# Mutating a nanobody against ribonuclease P protein component 1

The target is ribonuclease P protein component 1 from Candidatus Woesearchaeota.

Target sequence: MSCNMPLVEQLLRGELIGLHARVVSSRNSYNAGIEGRVVYETRNTLTIQHGGREKRIIKKNCVLEFEFKNRRVIIKGDWLVARPEERTKSRVKLVK

Starting nanobody, numbered sequentially along the chain: EVQLVESGGGLVQAGGSLRLSCVASGINISDDVLAWYRQPPGNERDWVATIYLGFPSYADSVKGRFTVSRDNAKNTLYLQMNSLEPEDTATYYCWDFDAKIWGQGTLVTVSS

The predicted pose of the binder on its target:
Amino acid sequence: MSCNMPLVEQLLRGELIGLHARVVSSRNSYNAGIEGRVVYETRNTLTIQHGGREKRIIKKNCVLEFEFKNRRVIIKGDWLVARPEERTKSRVKLVK
Amino acid sequence: EVQLVESGGGLVQAGGSLRLSCVASGINISDDVLAWYRQPPGNERDWVATIYLGFPSYADSVKGRFTVSRDNAKNTLYLQMNSLEPEDTATYYCWDFDAKIWGQGTLVTVSS
Repeated sequence: MSCNMPLVEQLLRGELIGLHARVVSSRNSYNAGIEGRVVYETRNTLTIQHGGREKRIIKKNCVLEFEFKNRRVIIKGDWLVARPEERTKSRVKLVK
Repeated sequence: EVQLVESGGGLVQAGGSLRLSCVASGINISDDVLAWYRQPPGNERDWVATIYLGFPSYADSVKGRFTVSRDNAKNTLYLQMNSLEPEDTATYYCWDFDAKIWGQGTLVTVSS
């Protein structure tokens, strides 16, 4: 029975630039509610276009919502910590 | 053995309330990102709520009606569900983002 785990694994291996993202929760409360299109990614950050400005979000210690394949996908930002080229080639299994 | 075990599901009339519990064993969940998901009959598992430290977040469809909380002393995650609607009918699962484990689920049926 499919849960959202295969979709999450596809997201974690996929290109994030161009997706809509929202910071659902963050240890840094100033980042909560930042929402928009991902425009850039590094090992440790995502840059989100929020209200006409680019906001750089640290991947660690937050929970992110992505619009992906017409679904809302929730992930722990820590799971994205890798160089983009390394992340997209990873064989991630979230549930055994 | 590391386990998450949900309880508190059942049959309830529309407009009613239920409180779900998710008890963790074999791990300490105090610092984990925890969530509730639900799977309506014949559908995919959907996100309901997340709690990280003291900061809850909710899906739009449940905001204002559901409250997620945790009791670290009891190693337990809760979901208080008020003003239940028939579309809330689902099997509810707890999920630990850090341990990457699911519970077995508890069925909630909301009748009109």

All structures here were predicted, and each reported effect rests on a computed interface score rather than a measurement.

## Variant 1: F97H + K100R

Mutating these two CDR3 residues was computed to be unfavorable. In the parent, the nanobody's Phe97 lay against target Ile74, Ile75, Lys76 and Trp79, and its Lys100 also touched Trp79. The variant had no reliable binding pose. A smaller, more polar histidine may suit that greasy patch poorly, but its effect could not be separated from the arginine's.

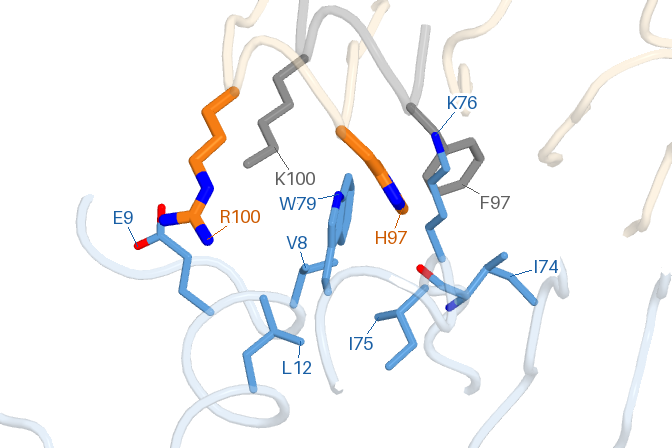
F97H + K100R near target Ile74, Ile75, Lys76 and Trp79, with old side chains in gray, new ones in orange and target residues in blue. In every panel, a dashed line is a polar contact in that particular model; the text counts only contacts that most of the models share.

## Variant 2: F97H + K100D

Predicted binding was weaker for this pair than for the parent. The model again failed to place the nanobody with confidence. Aspartate reversed the charge at binder position 100 and shortened the chain that had rested on target Trp79. With both a positive and a negative residue tried there, suspicion fell on the shared His97, though losing Lys100 could also have mattered.

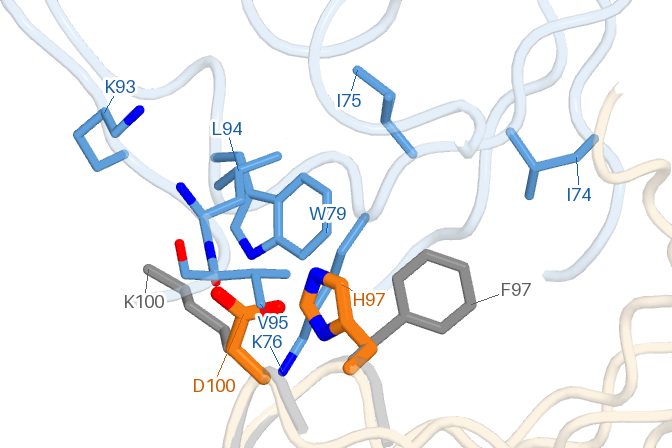
F97H + K100D laid onto the parent's pose, with target Ile74, Ile75, Lys76 and Trp79.

## Variant 3: L53F + F97V

This combination, spanning CDR2 and CDR3, was inferior by the score. The parent's Leu53 had leaned on Arg27 in a target loop, and no trustworthy pose showed where phenylalanine would go. Valine kept binder position 97 hydrophobic but probably lacked the reach to cover target Ile74 through Trp79. Either mutation could have been responsible.

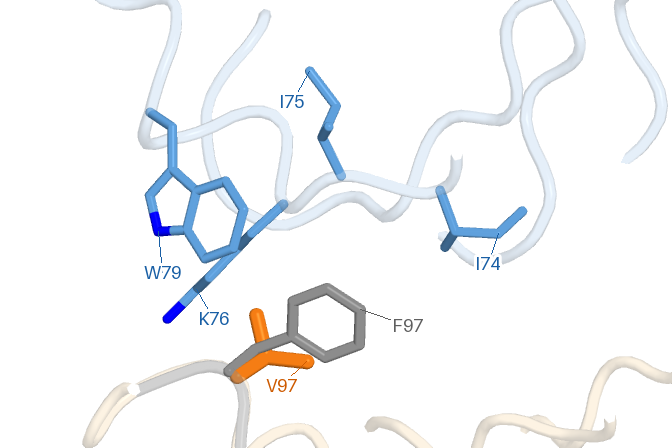
F97V laid onto the parent's pose, with target Ile74, Ile75, Lys76 and Trp79.

## Variant 4: L53E

On its own, L53E weakened predicted binding. Replacing the leucine beside target Arg27 with glutamate offered a possible salt bridge, yet the complex was too uncertain to show one. The contacts did not explain the result, and opposite charges alone were evidently not enough in this parent.

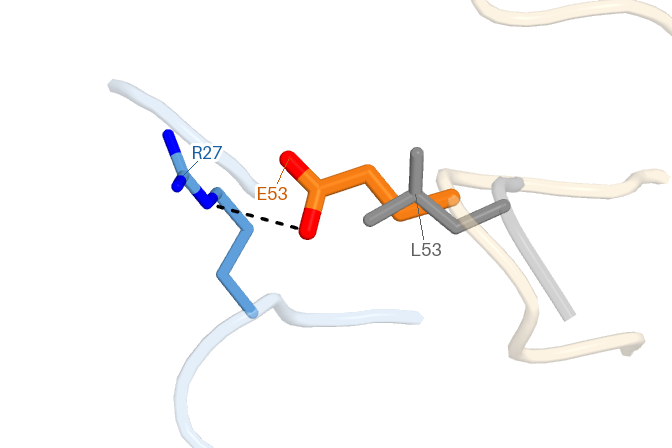
L53E with target Arg27.

## Variant 5: Y52E

Glutamate at this CDR2 position was computed to be unfavorable. The nanobody's Tyr52 had rested against target Asn61, and without it no convincing pose emerged. A flexible, charged side chain was probably a poor substitute for a flat ring on this uncharged patch.

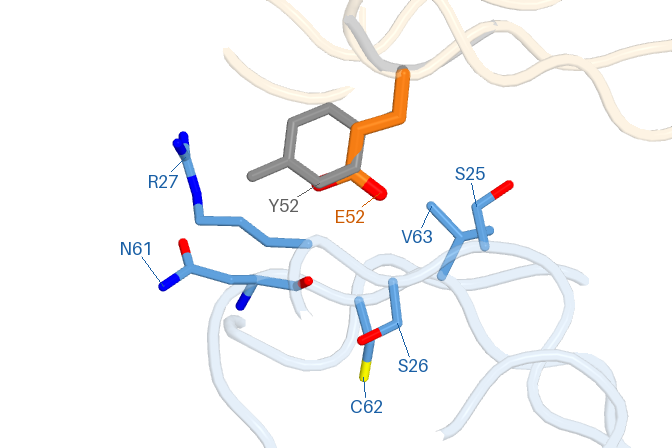
Y52E laid onto the parent's pose, with target Ser25, Ser26, Asn61, Cys62 and Val63.

## Variant 6: D98R

The score rated D98R inferior to the parent. In CDR3, Asp98 had packed against target Lys76 and formed a salt bridge with it. Arginine removed that pairing and would have brought two positive charges together, a plausible reason why the model found no dependable pose.

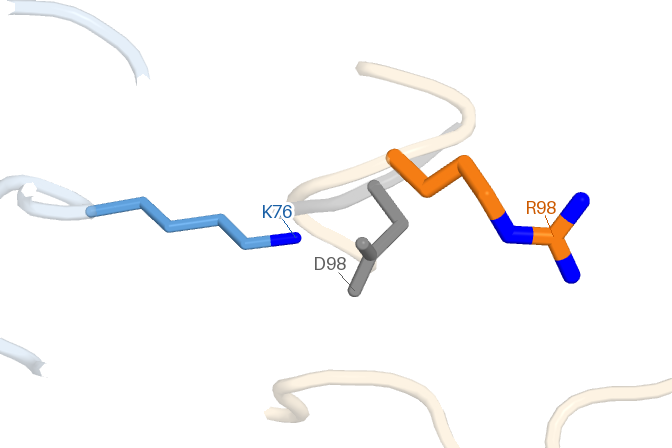
D98R laid onto the parent's pose, with target Lys76.

## Variant 7: T50I + A59E

Predicted binding was stronger with these two CDR2 mutations, and the variant became the parent. The nanobody's Thr50 had touched target Val63, whereas Ile50 met Ile74, a natural partner for a larger hydrophobic side chain. Ala59 had made no consistent contact, and Glu59 only grazed target Arg72.

In the framework, Asp46 gained a salt bridge to target Arg72, and Trp47 a hydrogen bond to target Glu65. Better packing and a more complementary charge may both have helped, but neither mutation was tested alone.

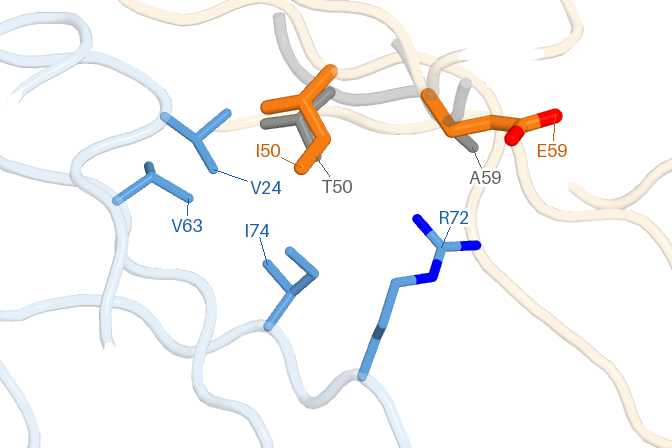
T50I + A59E with target Val24, Val63, Arg72 and Ile74.

## Variant 8: Y52V + L53M

This double mutation was computed to be highly unfavorable. In the new parent, Tyr52 covered target Ser25, Ser26, Asn61 and Val63 and hydrogen-bonded to the Asn61 backbone, while Leu53 still touched target Arg27. The variant could not be placed reliably. Valine could hardly span the same surface as a ring, which made it the likelier cause, although methionine may have contributed.

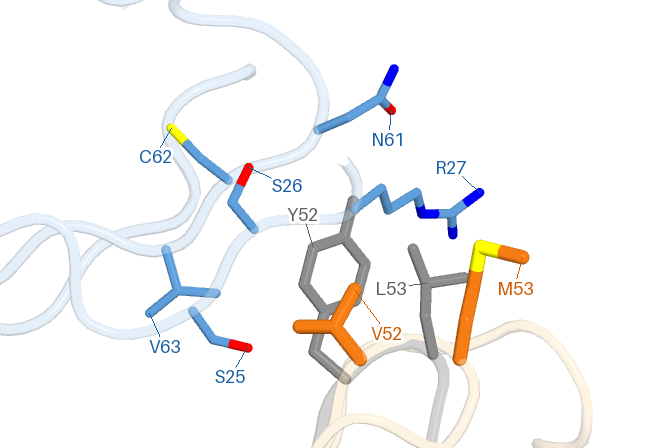
Y52V + L53M with target Ser25, Ser26, Arg27, Asn61, Cys62 and Val63.

## Variant 9: E59A + K100E

Restoring alanine at position 59 while reversing the charge at 100 made predicted binding much weaker. The pose became uncertain. The nanobody had given up Glu59's marginal contact with target Arg72, along with the lysine lying on target Trp79. Lysine's long chain and positive charge suit an aromatic face better than glutamate does, but the penalty could not be assigned to one site.

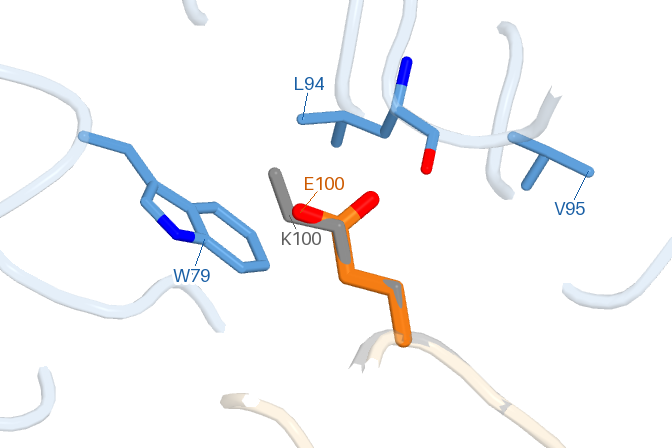
K100E laid onto the parent's pose, with target Trp79, Leu94 and Val95.

## Variant 10: F97W

F97W was superior by the score and was carried forward. In this parent, Phe97 touched target Ile74 and Trp79. Tryptophan kept Trp79 and, in place of Ile74, reached Met5, Val8, Ile75 and Lys76. The nanobody's nearby Trp95 also picked up target Met5 and Trp79.

There were trade-offs in the framework. Asp46 exchanged its salt bridge to target Arg72 for one to Arg71, Arg45 lost a backbone hydrogen bond to target Asn4, and Trp47 lost its bond to target Glu65. The wider hydrophobic coverage apparently outweighed these losses, consistent with the poorer showing of variants carrying histidine or valine at 97.

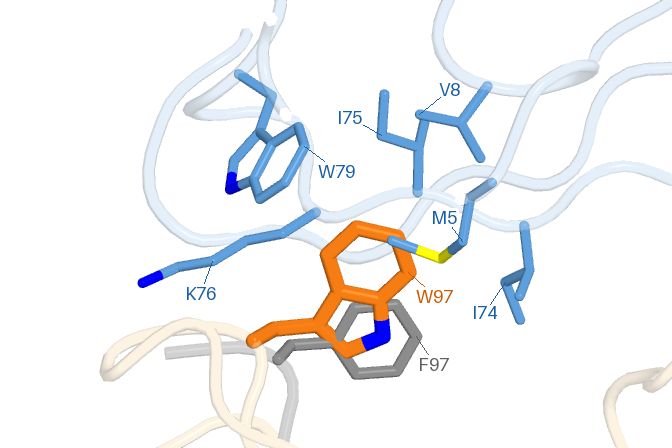
F97W with target Met5, Val8, Ile74, Ile75, Lys76 and Trp79.

## Variant 11: Y52F + L53E

Together, these CDR2 mutations were computed to be favorable, giving a new parent. The nanobody's Tyr52 had been touching target Asn61 and Val63, and Phe52 extended that to Ser25, Ser26 and Cys62. Glu53 kept leucine's packing against target Arg27 and added a salt bridge. Elsewhere, binder Trp47 recovered its hydrogen bond to Glu65, while binder Val33 and Asp98 stopped packing against Val63 and Lys76, respectively.

The same L53E had lowered the score in variant 4. Perhaps the neighboring phenylalanine, or the mutations kept since then, positioned CDR2 so that the charge pair could form. This comparison did not separate the two mutations.

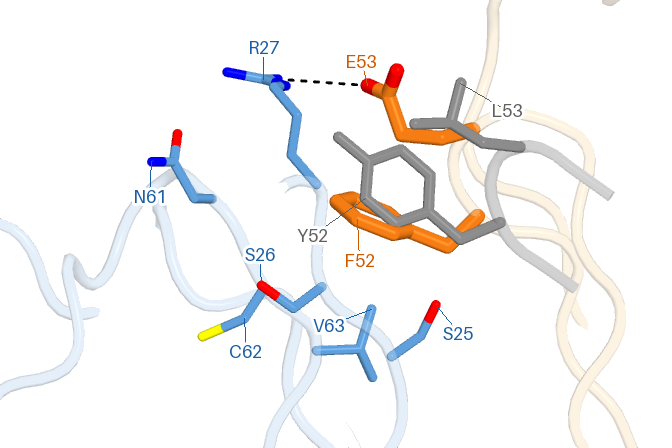
Y52F + L53E with target Ser25, Ser26, Arg27, Asn61, Cys62 and Val63.

## Variant 12: V33T

Predicted binding grew stronger with V33T in CDR1, and the mutation was kept. Valine had simply rested against target Lys76. Threonine, nearly the same shape, preserved that contact and added a hydrogen bond, which likely explained the gain. The nanobody's Ser57 also regained a hydrogen bond to the backbone of target Val24. One possible cost was that binder Asp98 now sat near the similarly charged target Asp78.

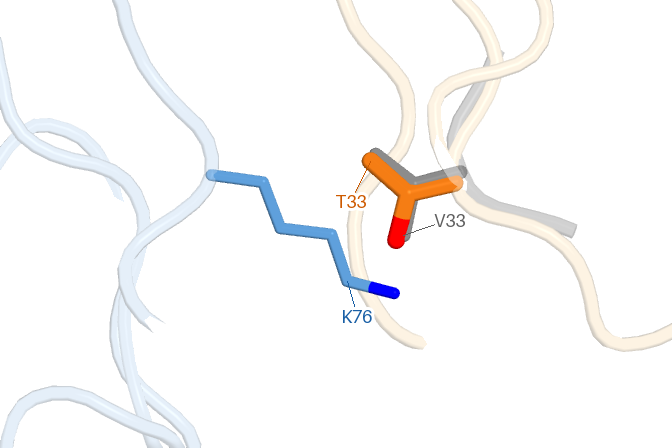
V33T with target Lys76.

## Variant 13: F52L

Leucine at position 52 was far inferior by the score. It retained target Ser25, Ser26 and Cys62 but lost Asn61 and Val63. Binder Asp98 no longer sat close to target Asp78, yet any relief was insufficient. Hydrophobicity alone did not seem to be enough here: the ring's breadth probably let it bridge the two neighboring stretches of target chain.

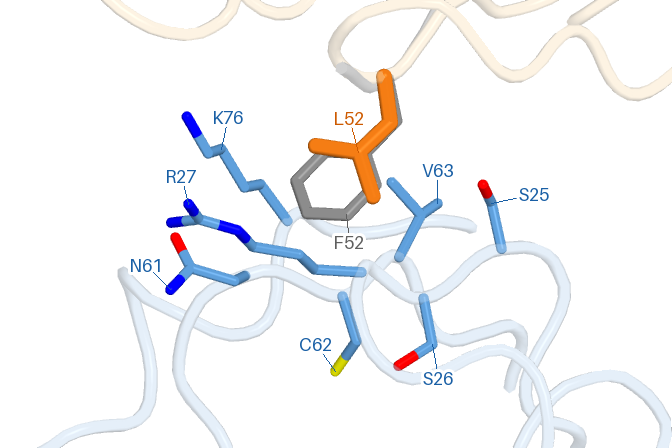
F52L with target Ser25, Ser26, Asn61, Cys62 and Val63.

## Variant 14: F52I + W97F

Shrinking both side chains made predicted binding much weaker. The pose shifted, and Ile52, like leucine, missed target Asn61 and Val63. The parent's Trp97 had touched target Met5, Ile74, Ile75, Lys76 and Trp79, with a backbone hydrogen bond to Trp79. Phe97 lost Met5 and that bond while picking up Val63.

The nanobody gained contacts from Asp46 to Arg72, Trp47 to Val24 and Ile50 to Ser25, but lost those from Tyr37 to Met5, Glu44 to Arg71 and Trp47 to Glu65. Variants 10 and 13 suggested that both mutations carried a cost.

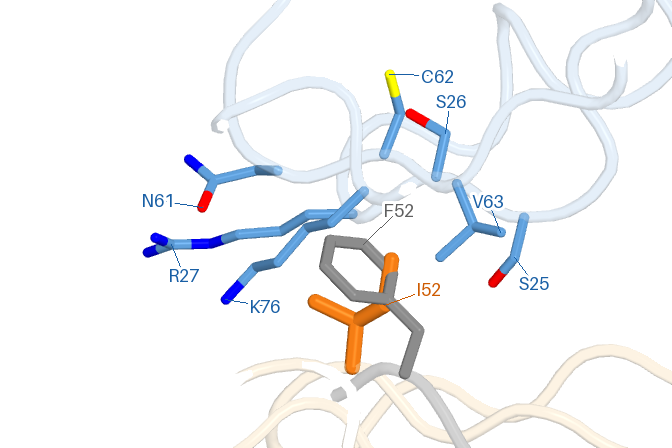
F52I with target Ser25, Ser26, Asn61, Cys62 and Val63.

## Variant 15: T33I + F52Y

This pair was computed to be strongly unfavorable. No credible pose remained. Isoleucine could not make Thr33's hydrogen bond to target Lys76, and tyrosine added a hydroxyl to the ring that had lain between target Ser25 and Val63. Earlier parents had accommodated Tyr52, so any problem with it probably depended on its surroundings, and Ile33 could equally have been the cause.

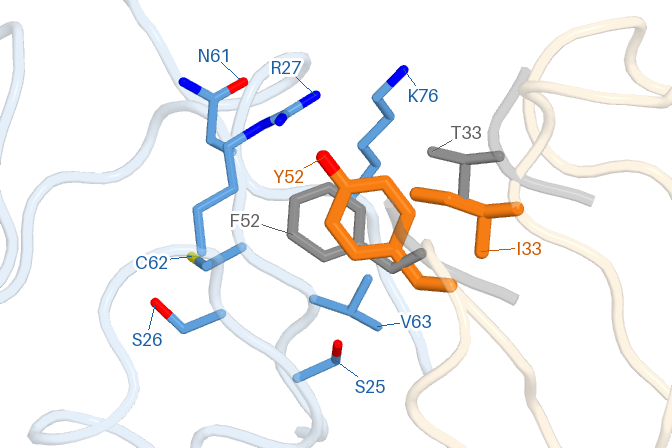
T33I + F52Y with target Ser25, Ser26, Asn61, Val63 and Lys76.

## Variant 16: E53L

By the score, returning position 53 to leucine was far inferior to the parent. The salt bridge and packing with target Arg27 disappeared, and the nanobody moved so that Leu53 touched target Val63 instead. Binder Thr33 also lost its hydrogen bond to Lys76. This single mutation showed that Glu53 mattered in this parent, probably by anchoring CDR2, even though it had not helped the starting design.

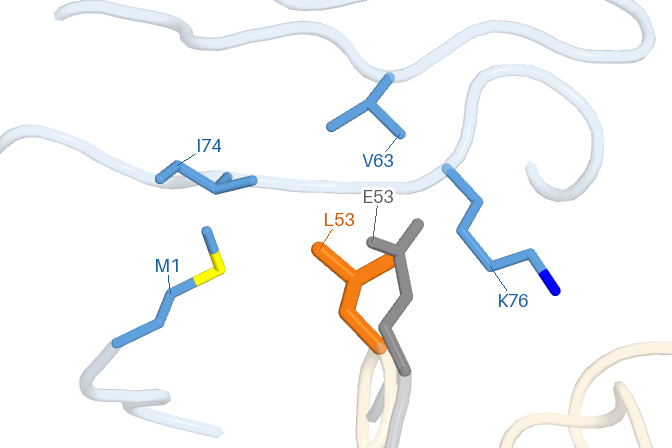
E53L with the parent laid onto the variant's pose, showing target Met1, Val63, Ile74 and Lys76.

## Variant 17: F52N

With F52N, predicted binding was much weaker. Asparagine hydrogen-bonded to target Ser25 and touched Ser25 and Val63, but gave up Ser26, Asn61 and Cys62. The nanobody's Ile50 stopped packing on Ile74, as did its Glu53 on Arg27. Neither the new bond nor the separation of binder Asp98 from target Asp78 compensated, suggesting that the ring also supported its CDR2 neighbors.

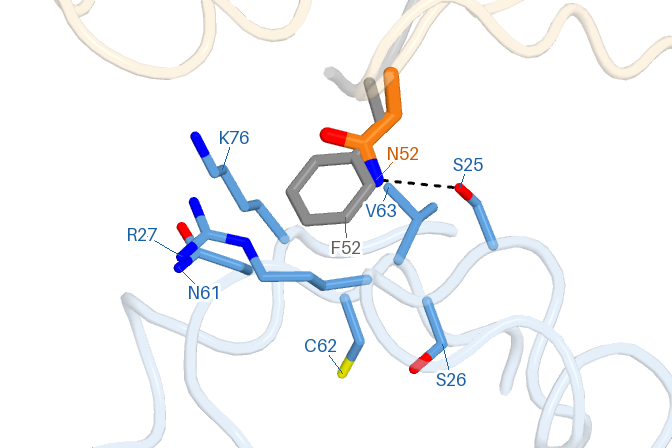
F52N with target Ser25, Ser26, Arg27, Asn61, Cys62 and Val63.

## The final design and what the target wants

The best design was variant 12, carrying V33T + T50I + Y52F + L53E + A59E + F97W. It was far superior to the start by the score, and its interface was predicted with confidence.

Final sequence: EVQLVESGGGLVQAGGSLRLSCVASGINISDDTLAWYRQPPGNERDWVAIIFEGFPSYEDSVKGRFTVSRDNAKNTLYLQMNSLEPEDTATYYCWDWDAKIWGQGTLVTVSS

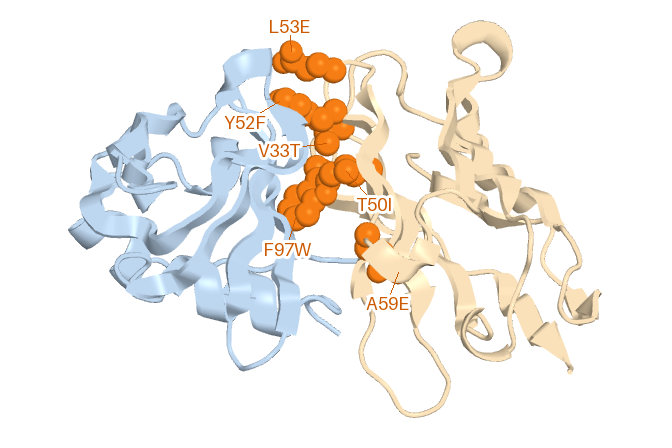
The final complex, with the target in pale blue, the nanobody in pale orange and side chains that differ from the start as orange spheres.

The predictions favored two aromatic anchors on the binder. Tryptophan at 97 covered the target patch formed by Met5, Ile74 through Lys76, and Trp79, with Trp95 and Lys100 alongside. Phenylalanine at 52 spanned target Ser25, Ser26 and Asn61 through Val63. Between these patches, hydrophobic Ile50 met target Val63 and Ile74, although it was only tested together with Glu59.

Around that core, the predictions favored partners for the target's positive charges: a small hydrogen-bonding threonine at 33 and aspartate at 98 for Lys76, and glutamate at 53 for Arg27, the last only once other mutations were in place. The unmutated framework added a salt bridge from Asp46 to target Arg71 and a hydrogen bond from Trp47 to target Glu65.

By these predictions, a binder should avoid nonaromatic residues at 52, smaller side chains at 97, a positive charge at 98, and losing Glu53 once its salt bridge has formed. Every variant that replaced Lys100 also scored lower, but each carried a second mutation, so the case for keeping it is less certain.